The target is a DUF1934 domain-containing protein from Neisseria.

Target sequence: MIYSAKLKKMDERIEEFAYFSIENNNLYCFLNCCPMAIEVNKVYNVELDYFIIDEFILEEVNTDESVIIPFERIGNSTQYKITGRLDGNTFTAGNICFEDDALQLEYSYLDGRLITLTVWRLNISVISESV

Starting binder sequence: NIKEEYKKRRKEKMLEKNEELLKKAKEFLELIAEGKGEEVEEELKELTLEELMRLAAILMEKYQEYKKHFGDDDEFLKYLRQLIKAVADAINKQ

Predicted structure:
């Protein structure tokens, strides 16, 4: 899926990371592919993916809590807790869809459920400047 | 392919800019292979948050590259995963 993302800030110390606003989420992203110069406050067409190094760290959300925080950065690390709804191979959090066939293969019993997935980082691929 | 050329240059630049951290990564992997993971954990406490995050990025690049050629049971990939997790633990304790 391709999203419109506004570049909010470059990480001045770790040049491979930047902050993007995507669907009203402020996300700390690894620049997995960025073959053009980018400028703060400009909008780009991007792809967003999560990166997991090992097995899934996944928890079902079984509370009646009314407030869902779709993206929670873990401290000052690159890791995120992502809370969203699993539907087949599609995990949707904060109006952002992630496709991962492994979720359907291994966690089909959670289909339709609200889950929290811990990921190692968010990877962003910048495709083009948006007008 | 523009995407593949970008990723190649990013990896090369990252390794060039972080030669000292790359040397530390190799030393840490050797210690882990010798069963000396506790020594690695102590040395990681001496690194700054910036150094730890750069080290994690370097290790993740190596993991992704090696993963293309080796299965999950490979001994070097196991050492890489162990070191990456130790670095992440050190970051979270900052």
């Amino acid at each position: 899926m391709i999203y419109s993302a506004k570049l909010k800030k470059m990480d001045e110390r770790i040049e491979e990371f930047a902050y993007f606003s995507i669907e009203n989420n402020n996300l700390y992203c690894f620049l997995n592919c960025c073959p053009m110069a980018i400028e703060v406050n400009k909008v780009y067409n991007v792809e967003l993916d999560y990166f997991i190094i090992d097995e899934f760290i996944l928890e079902e959300v079984n509370t009646d809590e009314s407030v869902i925080i779709p993206f929670e950065r873990i401290g000052n690390s690159t890791q995120y807790k992502i809370t969203g709804r699993l539907d087949g191979n599609t995990f949707t959090a904060g109006n952002i869809c992630f496709e991962d066939d492994a979720l359907q293969l291994e966690y089909s019993y959670l289909d339709g459920r609200l889950i929290t997935l811990t990921v190692w980082r968010l990877n962003i691929s910048v495709i083009s400047e948006s007008v | 392919n523009i995407k593949e050329e970008y990723k190649k240059r990013r990896k090369e630049k990252m390794l060039e800019k972080n030669e000292e951290l790359l040397k530390k990564a190799k030393e840490f992997l050797e210690l882990i292979a010798e069963g000396k993971g506790e020594e690695v954990e102590e040395e990681l406490k001496e690194l700054t948050l910036e150094e730890l995050m750069r080290l994690a990025a370097i290790l993740m690049e190596k993991y992704q590259e090696y993963k293309k050629h080796f299965g999950d049971d490979d001994e070097f990939l196991k050492y890489l995963r162990q070191l990456i997790k130790a670095v992440a633990d050190a970051i979270n304790k900052q």

Every structure here is a computed model, and every binding outcome is a prediction drawn from those models rather than a measurement.

## Mutant 1: M53I

Q: Met53, on the binder's fourth helix, rests against the target's Ile14 and Tyr28. Tell me, does M53I compromise predicted binding?

A: It doesn't; it strengthens it, and the mutant becomes the working design. The isoleucine meets the target's Ile14 and Phe17, while the binder's Glu50 and Arg54 also settle against Ile14. A shorter, less flexible side chain probably fits this hydrophobic patch better.

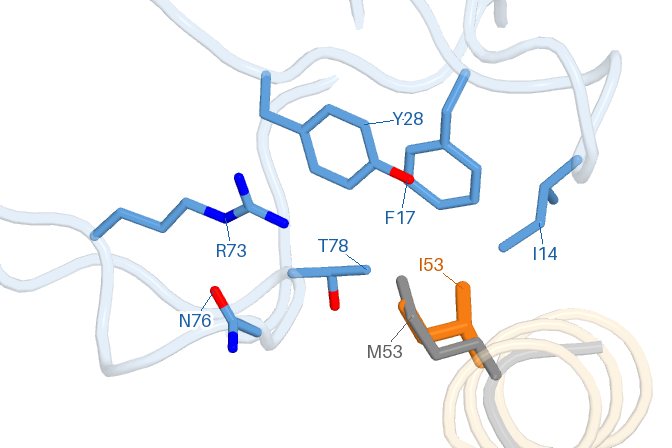
M53I near the target's Ile14, Phe17 and Tyr28, with the old side chain gray, the new one orange and target residues blue. Only one of the repeated predictions is pictured each time, with dashes for its possible hydrogen bonds; some don't hold up in repeat predictions, and the text doesn't count them.

## Mutant 2: I2L and E50R

Q: The binder's Ile2, in helix 1, touches the target's Pro35, and its Glu50 lies against the target's Arg13 and Ile14. Is predicted binding enhanced by I2L with E50R?

A: No, it is greatly diminished. Leu2 finds no lasting partner, and Arg50 puts a positive charge beside the target's Arg13. Repulsion is a plausible cause, though either replacement could contribute.

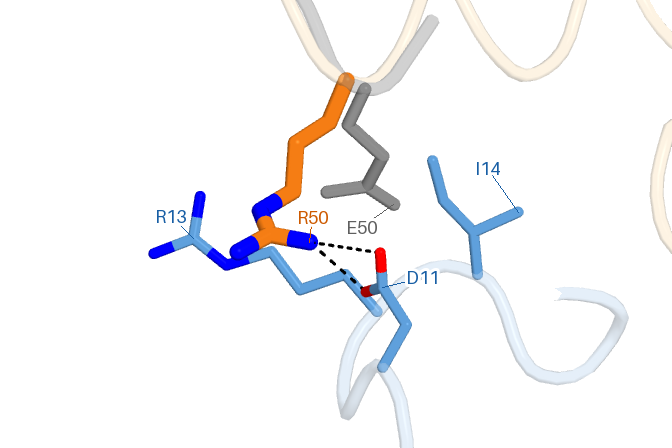
E50R with the target's Asp11, Arg13 and Ile14.

## Mutant 3: E61Q

Q: Glu61, on binder helix 4, forms a salt bridge with the target's Arg121. Relative to the working design, is E61Q predicted to bind more tightly or more loosely?

A: Much more loosely. Neutral Gln61 makes no persistent contact, and the start of binder helix 1 loses contacts with the target's Asn32, Cys33 and Pro35. The missing charge may matter, but it does not readily explain those distant losses.

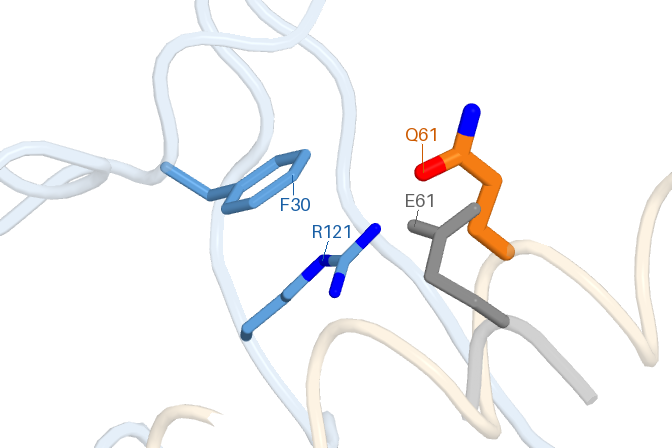
E61Q with the target's Phe30 and Arg121.

## Mutant 4: M14N

Q: The binder's Met14 reaches from helix 1 to the target's Glu16 and Phe30. Does M14N compromise modelled binding?

A: Yes, severely. Asn14 only grazes Glu16, and the binder's Tyr6 loses the target's Pro35. A short polar amide probably cannot cover the Phe30 ring as methionine does.

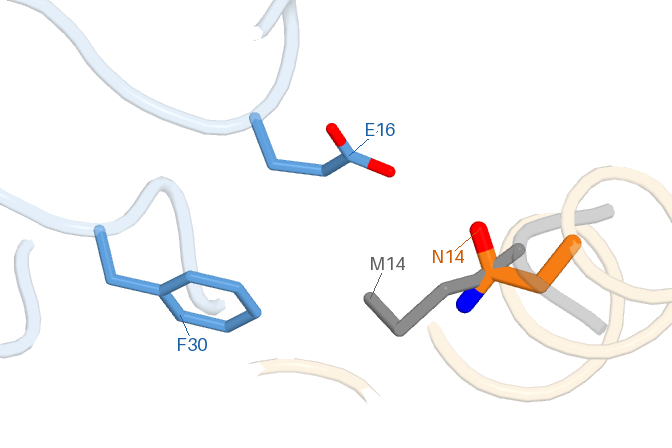
M14N with the target's Glu16 and Phe30.

## Mutant 5: Q64E

Q: Gln64, on binder helix 4, leans on the target's Phe51. Is predicted binding enhanced by Q64E?

A: No, it is essentially unaltered, so Gln64 stays. Glutamate has nearly the same shape and keeps the contact, suggesting that shape counts for more than charge here.

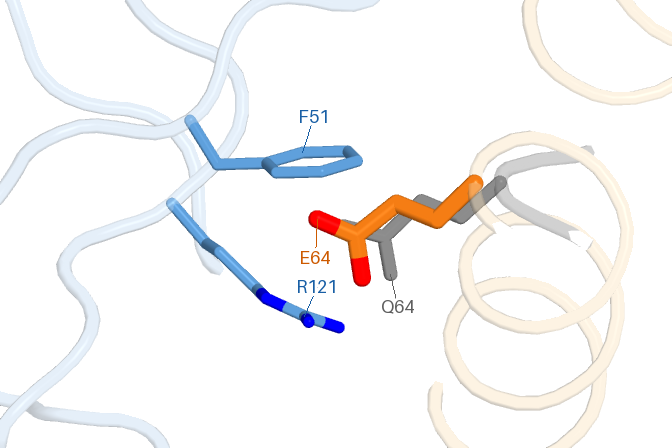
Q64E with the target's Phe51 and Arg121.

## Mutant 6: N92L

Q: Asn92, on binder helix 5, just brushes the target's Ile74, Ser77 and Gln79. Should we expect N92L to bind more tightly or more loosely than the working design?

A: More tightly, and N92L is carried forward. Leucine sits against Ile74, and a nonpolar side chain likely suits that neighbour better than an amide does.

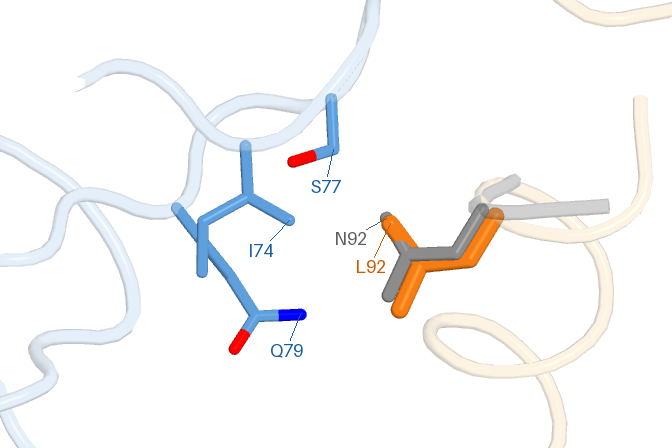
N92L with the target's Ile74, Ser77 and Gln79.

## Mutant 7: I2F and K17Y

Q: In binder helix 1, Ile2 touches the target's Pro35 and Lys17 pairs with its Glu15. Tell me whether I2F with K17Y compromises predicted binding.

A: It does, badly. The new phenylalanine has no stable contact, Tyr17 hardly reaches Glu15, and the binder's Arg10 loses both the target's Phe30 and its hydrogen bond to the Asn32 backbone. Losing the salt bridge may loosen the helix, but the two replacements cannot be separated.

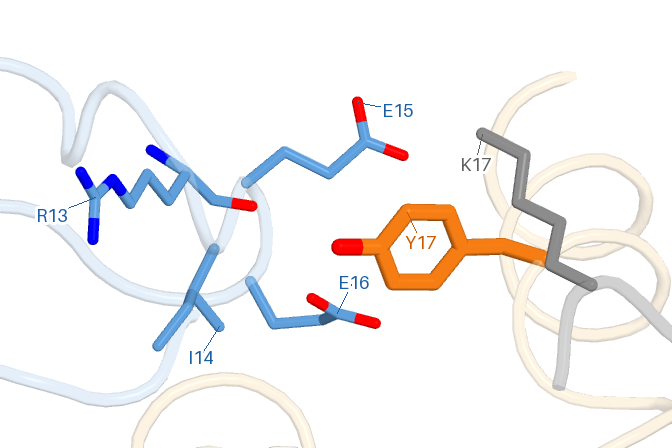
K17Y with the target's Arg13, Ile14, Glu15 and Glu16.

## Mutant 8: Y6V and L92Q

Q: The binder's Tyr6 lies along the target loop from Asn32 to Pro35, and its Leu92 meets the target's Ile74. Do Y6V and L92Q enhance computed binding?

A: No, they sharply diminish it. Val6 is out of touch with the target, the binder's Ile2 and Lys3 come away too, and Gln92 only skims the target's Gln79. Valine is probably too small to reach the loop, although the lost Ile74 contact may share the blame.

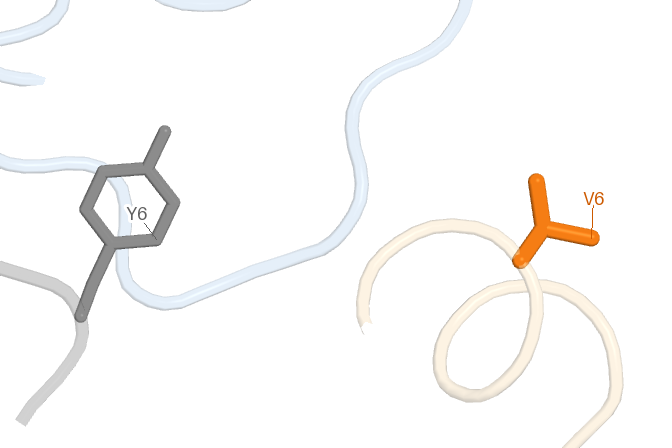
Y6V, with the old binder laid onto the new pose and no target residue close enough to be drawn.

## Mutant 9: E50D and I53T

Q: The binder's Glu50 contacts the target's Arg13 and Ile14, while the binder's Ile53 contacts Ile14 and Phe17. Is the E50D, I53T mutant a tighter or a looser binder in the model?

A: Neither; it about matches the working design, which stands. Asp50 forms a salt bridge with Arg13, and Thr53 keeps only Ile14. A gain may offset a loss, or both replacements may be harmless.

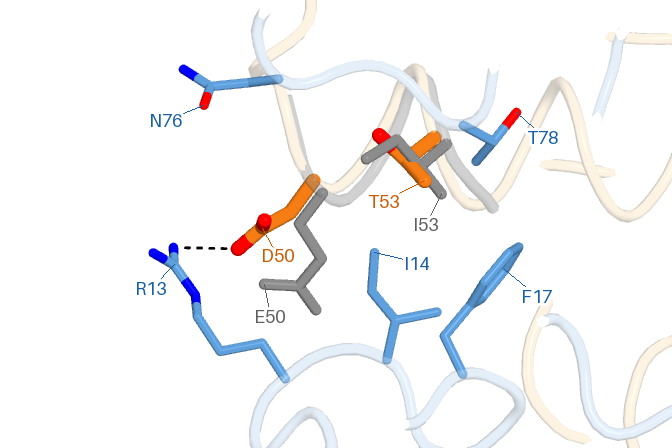
I53T and E50D with the target's Arg13, Ile14 and Phe17.

## Mutant 10: E50Y

Q: Take the binder's Glu50 alone, still against the target's Arg13 and Ile14. Does E50Y compromise predicted binding?

A: No, binding is intact but no better, so Glu50 stays. Tyrosine touches the same residues. The position apparently needs no negative charge, though the E50R mutant suggests it may reject a positive one.

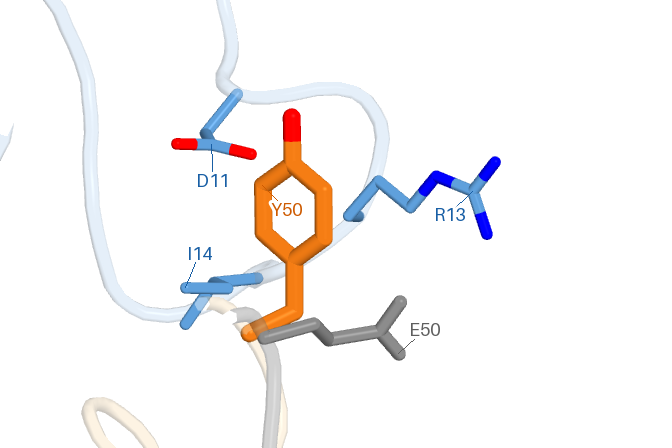
E50Y with the target's Asp11, Arg13 and Ile14.

## Mutant 11: K13R and A57L

Q: The binder's Lys13, in helix 1, scarcely reaches the target's Glu15, and its Ala57, in helix 4, scarcely reaches the target's Arg121. Is predicted binding enhanced by K13R with A57L?

A: Yes, and both join the working design. The new arginine has no regular partner, whereas Leu57 nestles against the target's Phe17 and Phe30. That hydrophobic packing is the likelier cause, though it is not tested alone. The binder's Ile53 gives up Phe17, and its Glu61 loses the salt bridge to Arg121, so that bridge appears dispensable here.

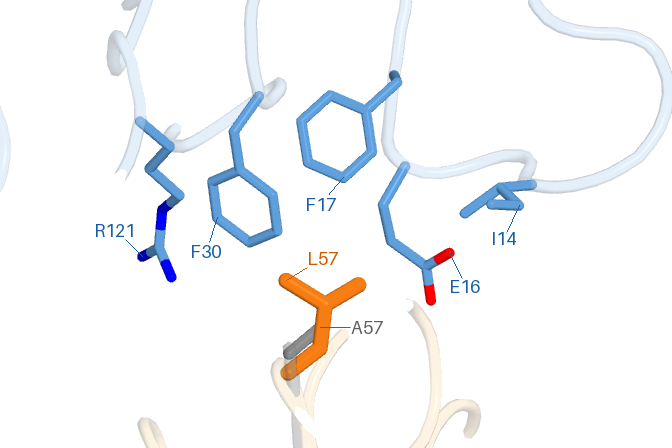
A57L with the target's Phe17, Phe30 and Arg121.

## Mutant 12: I84R and L92Q

Q: On binder helix 5, Ile84 rests on the target's Trp120 and Leu92 on its Ile74. Relative to the working design, is predicted binding tighter or looser with I84R and L92Q?

A: Looser. Arg84 keeps Trp120 and adds the target's Ile53 and a salt bridge to its Asp54, but the binder's Arg81 loses Asp54 and Gln92 makes only faint contact. The arginines may compete, or the weaker packing on Ile74 may account for the decline.

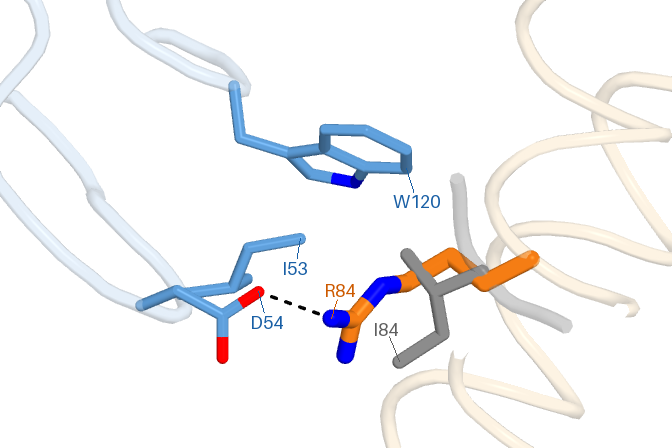
I84R with the target's Ile53, Asp54 and Trp120.

## Mutant 13: K17R and I53L

Q: The binder's Lys17 forms a salt bridge with the target's Glu15, and the binder's Ile53 touches the target's Ile14. Tell me if K17R with I53L compromises modelled binding.

A: No, it stays about level, and neither replacement is kept. Arg17 pairs with both Glu15 and the target's Glu16, and Leu53 still meets Ile14. Each preserves the old chemistry, which probably explains the tolerance.

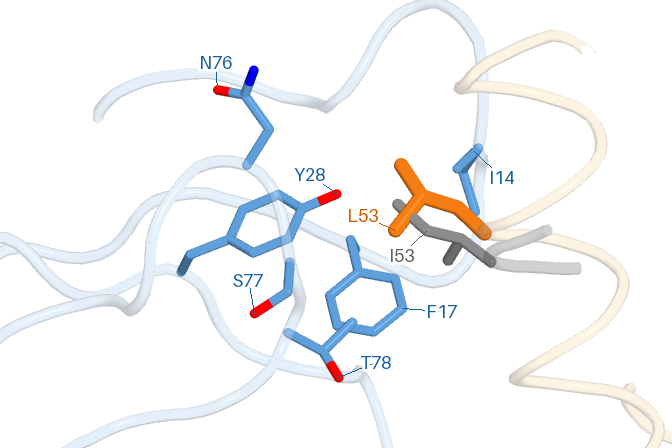
I53L with the target's Ile14, Phe17 and Tyr28.

## Mutant 14: I2N and K17R

Q: Return to the binder's Ile2, on the target's Pro35, and Lys17, paired with the target's Glu15. Is predicted binding enhanced by I2N with K17R?

A: No, it is essentially unchanged, and so is the working design. Arg17 keeps the salt bridge, while Asn2 only brushes Pro35. That contact therefore seems expendable, which points toward E50R and K17Y in the earlier pairs without proving it.

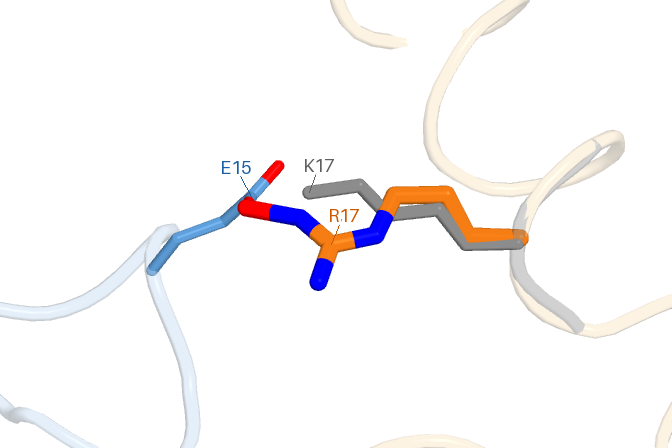
K17R with the target's Glu15.

## Mutant 15: R10V and Y63Q

Q: Arg10, in binder helix 1, contacts the target's Glu16, Phe30 and Asn32, hydrogen-bonding to the Asn32 backbone. Tyr63, in helix 4, covers the target's Ile53. Should we expect R10V with Y63Q to bind more tightly or more loosely?

A: Far more loosely. Val10 just grazes Glu16, which the binder's Met14 also loses, and Gln63 trades its packing for a hydrogen bond to the target's Asp54. Both smaller side chains give up surface contact, and either could drive the fall.

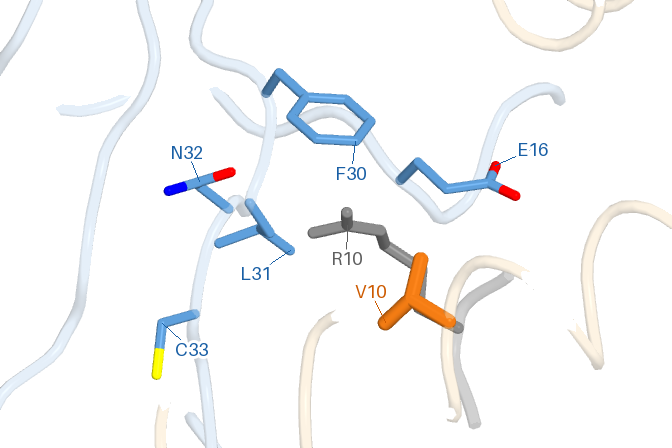
R10V with the target's Glu16, Phe30 and Asn32.

## Mutant 16: A56I and A88G

Q: Ala56, on binder helix 4, has no consistent target contact, while Ala88, on helix 5, touches the target's Trp120. Do A56I and A88G compromise predicted binding?

A: They don't; they strengthen it, and both are kept. Ile56 now lies against Trp120, which Gly88 hardly touches. The binder's Tyr63 gains a hydrogen bond to the target's Asp54 backbone. Glycine may make room for isoleucine to cover the tryptophan, but neither replacement is tested alone.

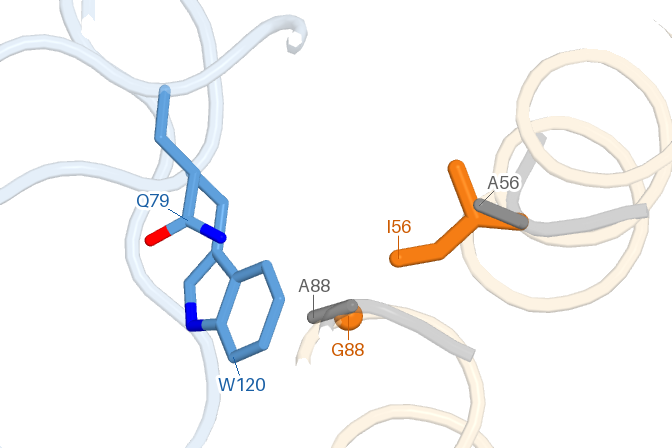
A88G and A56I with the target's Gln79 and Trp120.

## What the target wants

The best design carries K13R, M53I, A56I, A57L, A88G and N92L. It is predicted to bind far better than the starting binder, with a confidently modelled interface.

Final binder sequence: NIKEEYKKRRKERMLEKNEELLKKAKEFLELIAEGKGEEVEEELKELTLEELIRLILILMEKYQEYKKHFGDDDEFLKYLRQLIKAVGDAILKQ

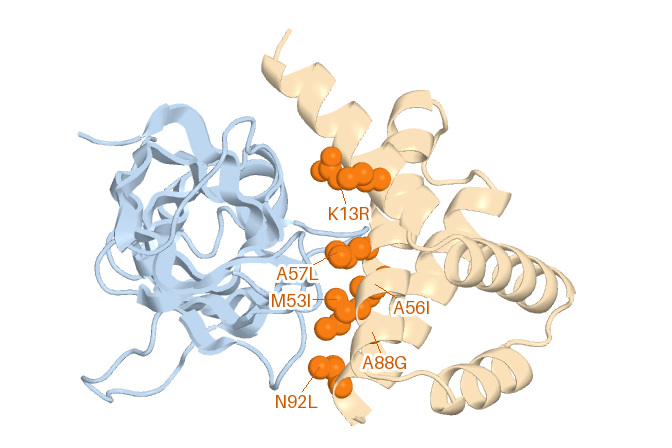
The whole final complex, with the target pale blue, the binder pale orange and side chains that differ from the start as orange spheres.

The predictions favor nonpolar side chains against the target's hydrophobic residues. The binder's Ile53 on Ile14 and Leu92 on Ile74 each help on their own, while Leu57 on Phe17 and Phe30, and Ile56 on Trp120, arrive in successful pairs. The binder's Met60, Tyr63 and Ile84 complete the packing around the target's Phe51, Ile53 and Trp120.

Along binder helix 1, the models favor long or large side chains: Tyr6 on the target's Asn32 to Pro35 loop, Arg10 bonded to its Asn32, Met14 on its Phe30, and lysine or arginine at 17 facing its Glu15. Binder positions 2, 50 and 64 tolerate some change.

The predictions argue against a short polar residue at binder position 14 and glutamine at 61. Less certainly, since these come from paired replacements, they argue against shrinking 6, 10 or 63, removing the charge at 17, making 92 polar again, or placing arginine at 50 or 84.